Minibinder variants against pyridoxine 5'-phosphate synthase

The binder covers a surface of pyridoxine 5'-phosphate synthase made of two strand edges and the helices and loops beside them. The strands offer backbone hydrogen bonds, and around them hydrophobic patches alternate with glutamates. All structures and outcomes here come from comparing computed models, and none is measured.

Target sequence: MNLEMAVTEEMVNIALETKPEYVCLVPEKREELTTEGGLDVVGHLDKIKAAIEKLTAAGIKVSLFIDPEQSQIDASKAAGAPFVELHTGHYAEATDDKELAKELERIAEAARYADSQGITVNAGHGLTYHNVGPIAALPEIYELNIGHSIIGRAVFDGLHKAVADMKL

Starting binder, 63 residues: SLEDEIVRAREDMARIARENFLGHDFKLSKDIPLSKNVSIVVTVELDKDTGELFIGLGLRIKK

The binder's first strand pairs with target N2 and E4, and its third strand with target Y142, L144 and I146. Its helix and the following loop add side-chain contacts. Each step mutates the reference, meaning the best design so far, and is judged against it. Residues belong to the binder unless marked as the target's.

My read on K36E is that it probably makes no real difference to predicted affinity. Neither lysine nor glutamate holds a steady target contact from this loop position, which likely explains why reversing the charge matters so little. The starting design remains the reference.

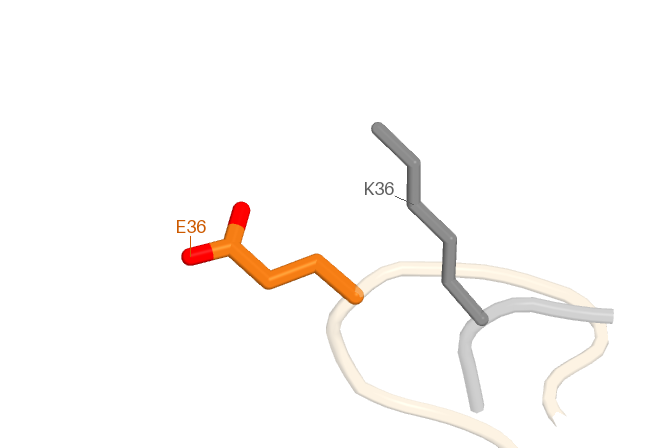
K36E, with the old side chain in gray and the new in orange; target residues, blue in these close-ups, are too distant to appear here. In every panel, a dashed line is a polar contact in that particular model; the text counts only contacts that most of the models share.

Against the reference, V38W/I61Q is predicted to be equivalent. On the second strand, tryptophan trades valine's contacts with target V163 and L168 for target I146. On the third, glutamine keeps the backbone bond and packing with target L144 but loses target M166 and L168. The changes may offset each other, and neither is kept.

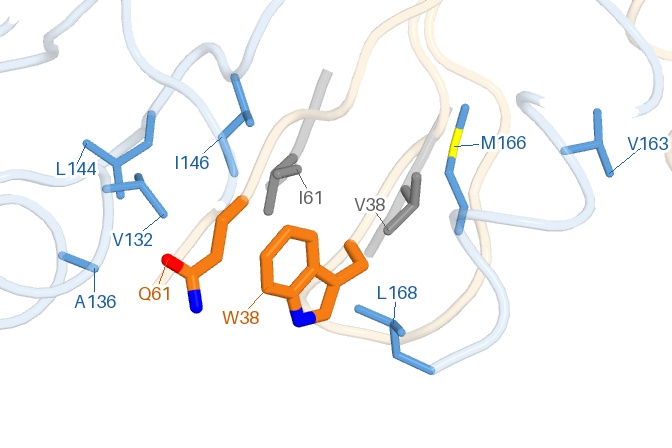
V38W/I61Q among target L144, I146, V163, M166 and L168.

Introduce F21W and the model shows no shift in binding. F21, in the loop after the helix, sits against target L3, M11, I14 and T18, whereas the larger tryptophan finds no stable contact. N20 and L22 now reach target I14 and F26 reaches target M11, which may compensate. Phenylalanine stays.

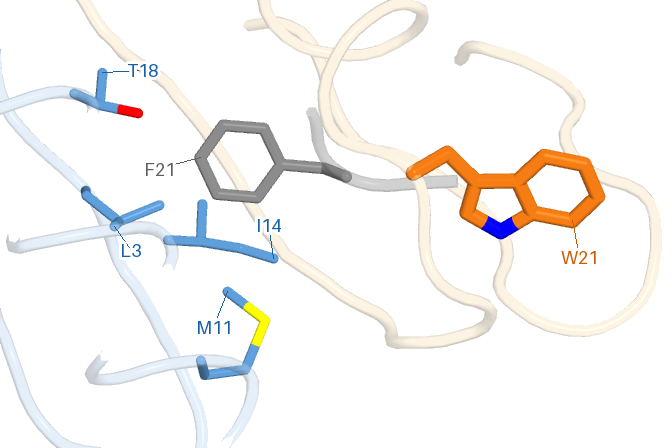
F21W beside target L3, M11, I14 and T18.

Once L59Y/K63I is in place, the binder is expected to hold the target more loosely. Y59 keeps the third strand's backbone bond to target I146 while exchanging target V163 for Y129 and M166. At the terminus, isoleucine adds hydrophobic contact but cannot make lysine's hydrogen bonds to the backbone of target A136, L138 and I141. That loss is a plausible cause, though neither mutation is tested alone. Both are dropped.

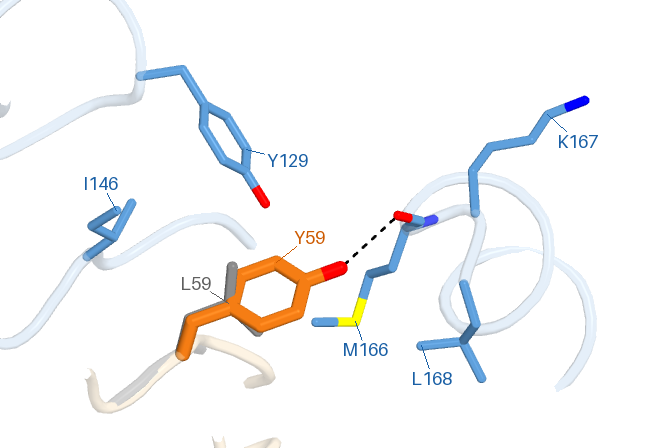
L59Y near target Y129, I146 and M166, with the old binder overlaid on the new pose.

I read M13L/K62R as a probable gain in predicted affinity. In the helix, leucine rests against target M1, which methionine only grazes. On the third strand, arginine retains contact with target Y142 and E143 and adds a salt bridge to the latter. Closer packing, charge pairing or both could be responsible. This variant becomes the reference.

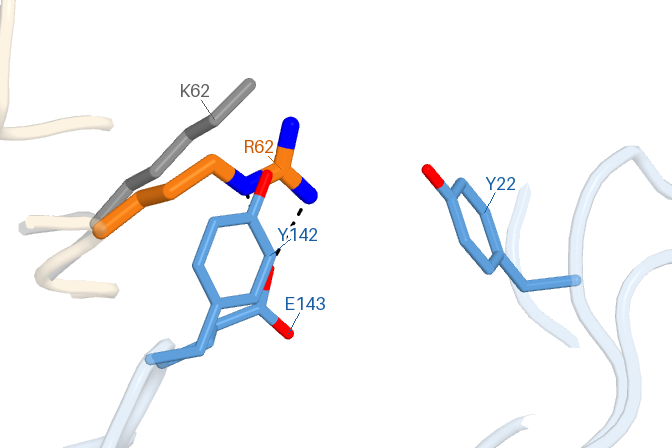
K62R with target Y22, Y142 and E143.

Compared with this new reference, N37H comes out level in the prediction. Neither asparagine nor histidine engages the target steadily from this loop, so the mutation is left out.

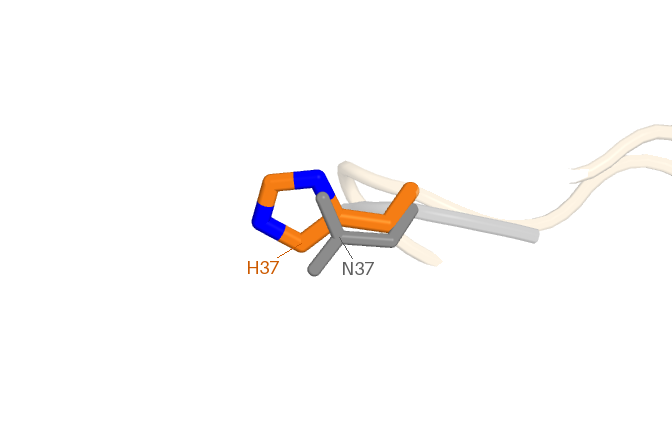
N37H, with no target residue near enough to draw.

Make F21V/R62F and what you get is a predicted decline in binding. The small valine loses the target's L3, M11, I14 and T18 patch, and neighbouring N20 and H24 give up contacts there too. F62 still lies against target Y142 and E143 but has no charge for a salt bridge. Either loss could matter, and the reference stands.

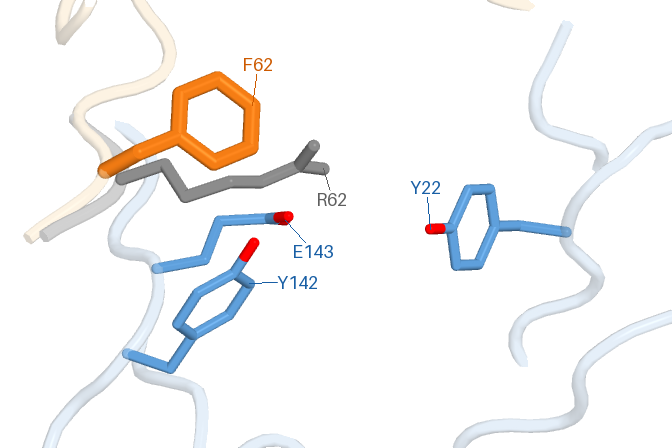
R62F with target Y22, Y142 and E143.

With R60K installed, the modelled binder holds the target as before. In the reference, this third-strand arginine touches target E143 and forms a salt bridge with it. Lysine does both, suggesting that either positive side chain serves. R60 is retained.

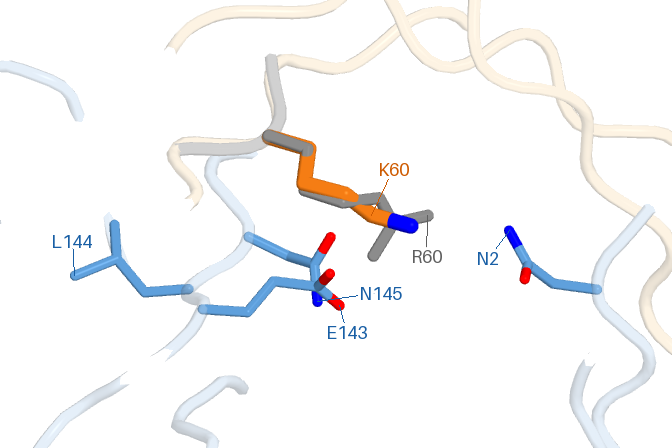
R60K near target N2, E143, L144 and N145.

For R10Q/R62E, my read is a probable loss in predicted affinity. Glutamine gives up only a marginal contact between the helix and target F156. E62 hydrogen-bonds to target Y142 but loses both the packing and the salt bridge with target E143. Placing an acid beside an acid seems the likelier cost, although the pair does not prove it. Neither is kept.

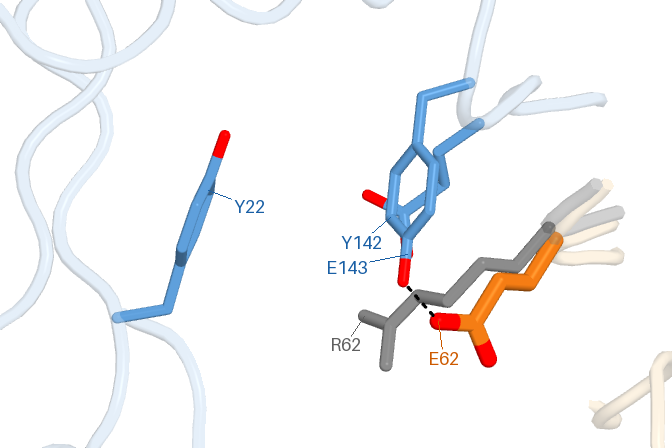
R62E with target Y22, Y142 and E143.

Set against the reference, F21I/R60H is computed to be worse. Of the target residues around F21, isoleucine reaches only I14. Histidine, mostly uncharged, touches target E143 and N145 without a salt bridge, and D31 now lies near the like charge of target E143. Reduced packing and poorer charge balance may both contribute, and the pair is set aside.

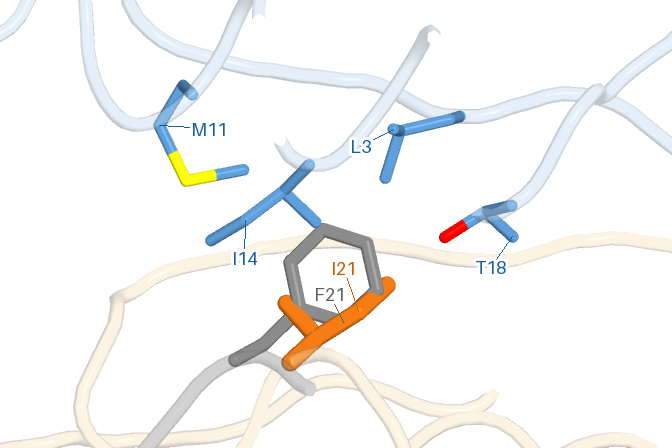
F21I beside target L3, M11, I14 and T18.

Introduce L13S and predicted binding declines. The short, polar serine loses leucine's contact with target M1. Because this mutation comes alone, it supports a role for hydrophobic packing at this helix position, without showing how much of the earlier gain belongs to M13L. Leucine stays.

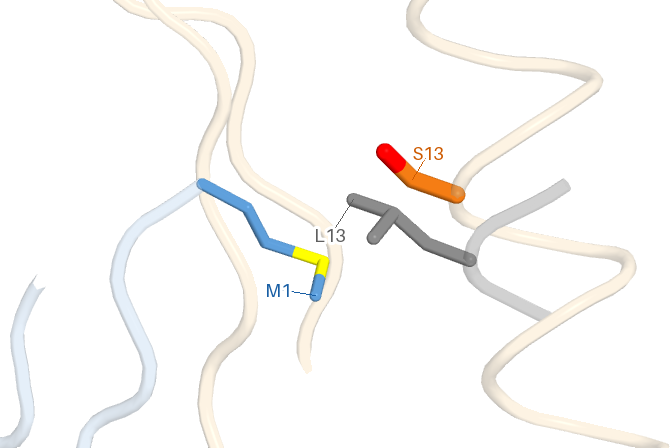
L13S next to target M1.

Once L28Q is made, the binder is predicted to bind more loosely. Glutamine on the first strand still touches target M1 and L3, so the contacts alone do not explain the result. A polar amide probably suits these nonpolar neighbours less well than leucine, which is retained.

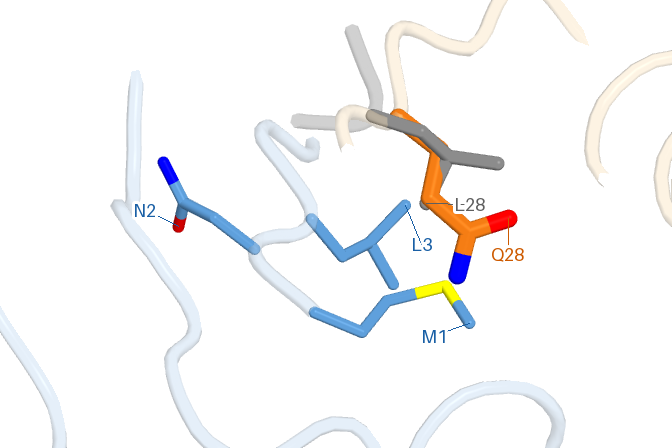
L28Q with target M1, N2 and L3.

My read on E3F/K27R is probably no real change in computed affinity. Phenylalanine loses the contact that E3 makes from the helix to target F156. R27 preserves the first strand's backbone bond to target E4 and adds a salt bridge with it, but also approaches the positive target R30. These effects may cancel, and the reference is unchanged.

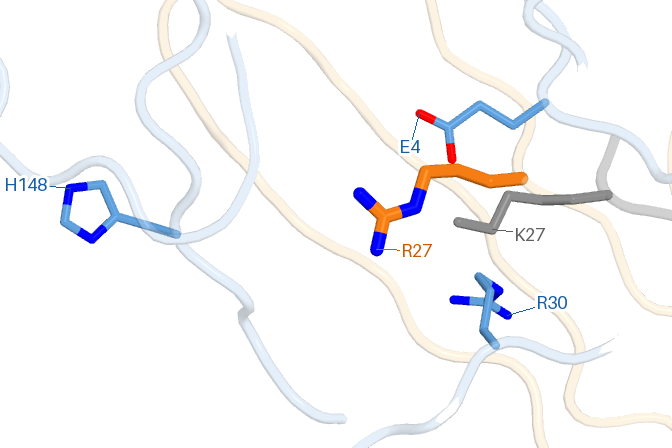
K27R among target E4, R30 and H148.

Relative to the reference, H24V/R62K is modelled as worse. In the loop, valine touches target E10, M11 and I14 just as histidine does. K62 stays against target E143 but loses the salt bridge and the contact with target Y142. Arginine's longer, flatter end may fit better here, though H24V could share the cost. Both are dropped.

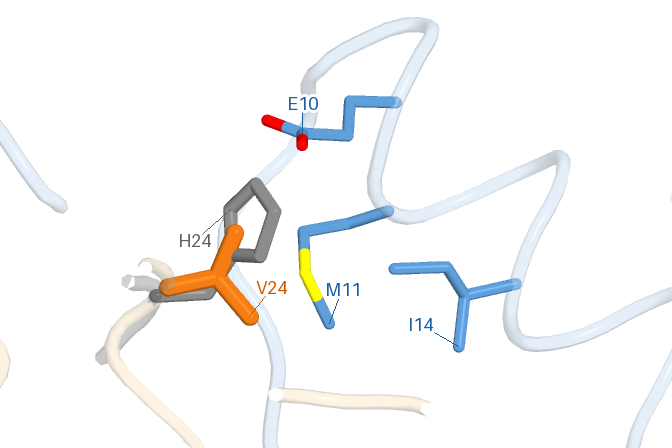
H24V beside target E10, M11 and I14.

Put in F26V and the result is a predicted improvement in binding. Phenylalanine only brushes target L3, E4 and M11, while the smaller valine settles against target L3 and M11. Its branched side chain favors strand geometry and probably fits this part of the first strand more neatly. F26V joins M13L/K62R in the reference.

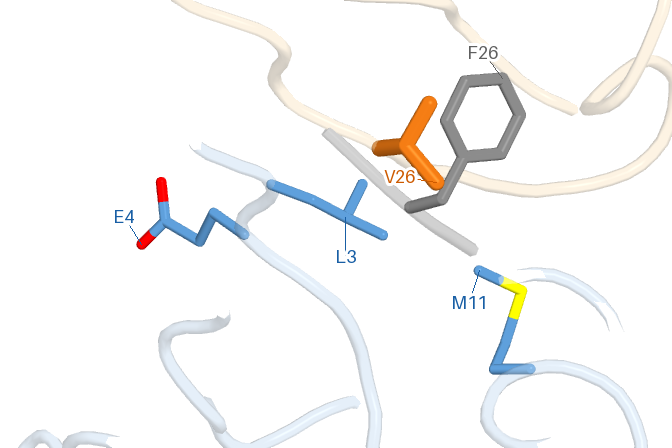
F26V with target L3, E4 and M11.

With E3I/H24V in place, the binder is expected to bind far more loosely. In the current reference, E3 hydrogen-bonds to target H160 and H24 to target E10, and neither nonpolar replacement can do so. Elsewhere, R10 loses target F156, V26 loses target M11, and K48 loses its salt bridge with target E28. The size of the drop may reflect this wider loosening. Neither mutation is kept.

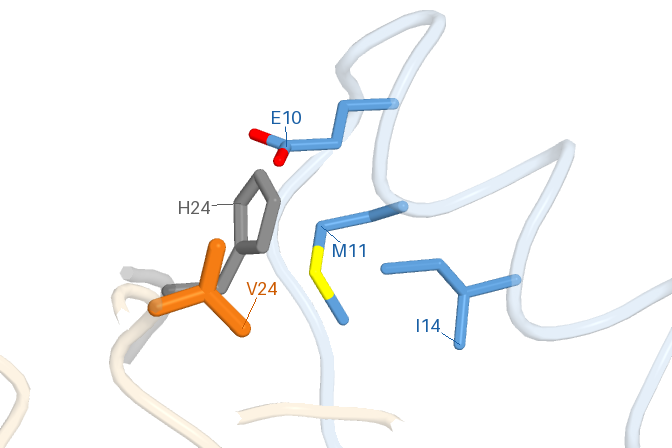
H24V with target E10, M11 and I14.

I read N37H, tried on the reference that carries V26, as probably making no difference to predicted affinity. The loop position again has no steady target contact. K48 parts from target E28 and L57 from target L159, at no evident cost. Asparagine stays.

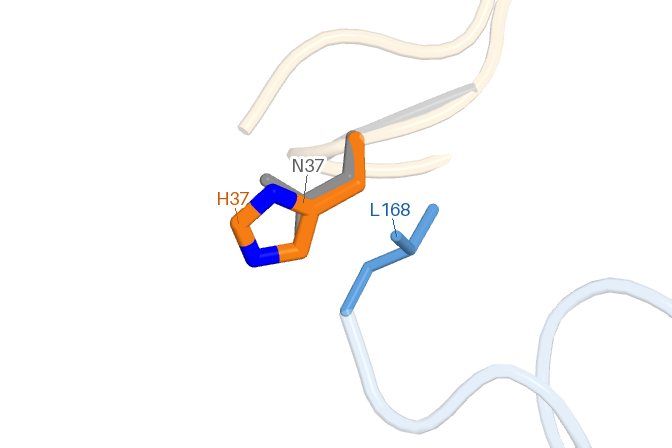
N37H near target L168, with the old binder overlaid on the new pose.

Against the reference, L2E is computed to be equivalent. Leucine at the start of the helix only skims target V163, and glutamate makes no lasting contact, so there seems little to lose. The mutation is not carried forward.

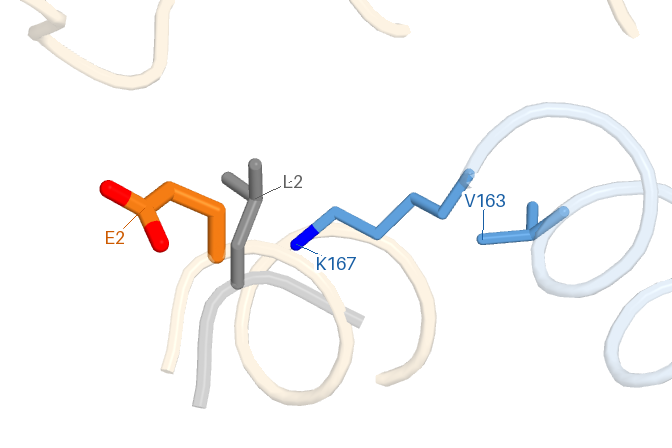
L2E near target V163 and K167.

Introduce L57I/L59F and predicted binding does not shift. On the third strand, I57 touches target I151 but gives up target L159 and a backbone bond to target H148. F59 keeps its backbone bond to target I146 and trades target Y129 for I150, V163 and M166. The added hydrophobic packing may balance the lost strand pairing, and the reference stands.

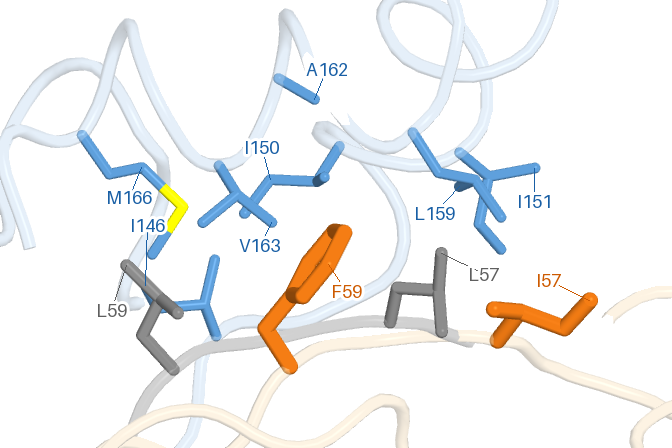
L57I/L59F among target I146, I150, I151, L159, V163 and M166.

The best design in the series is M13L/F26V/K62R. It is predicted to bind far better than the start, and its interface is modelled with confidence.

Final binder: SLEDEIVRAREDLARIARENFLGHDVKLSKDIPLSKNVSIVVTVELDKDTGELFIGLGLRIRK

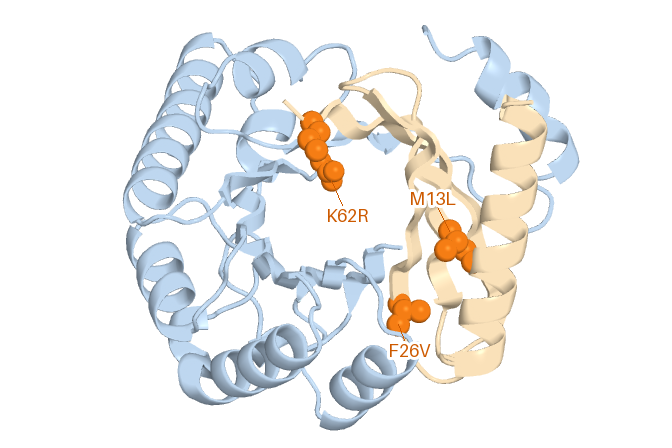
The final complex, with the target in pale blue, the binder in pale orange and the side chains that differ from the start as orange spheres.

The predictions favor a binder that pairs with both target strand edges, through positions 27 and 29 on one side and 57, 59, 61 and 63 on the other. Over target M1, L3 and M11, they favor well-fitted aliphatic side chains: leucine at 13 and 28, and valine over phenylalanine at 26. Single mutations support all three choices, and argue against polar replacements at 13 and 28.

The remaining preferences rest largely on paired mutations and are less certain. Beside target E143, the models favor arginine at 62 and arginine or lysine at 60. They also favor an aromatic residue at 21 and the hydrogen-bonding side chains of E3, H24 and K63, while positions 2, 36 and 37 tolerate the changes tried. The changes to avoid, on these predictions, are removing positive charge near target E143, shrinking 21 to an aliphatic residue, making 63 hydrophobic and, above all, making 3 and 24 nonpolar together.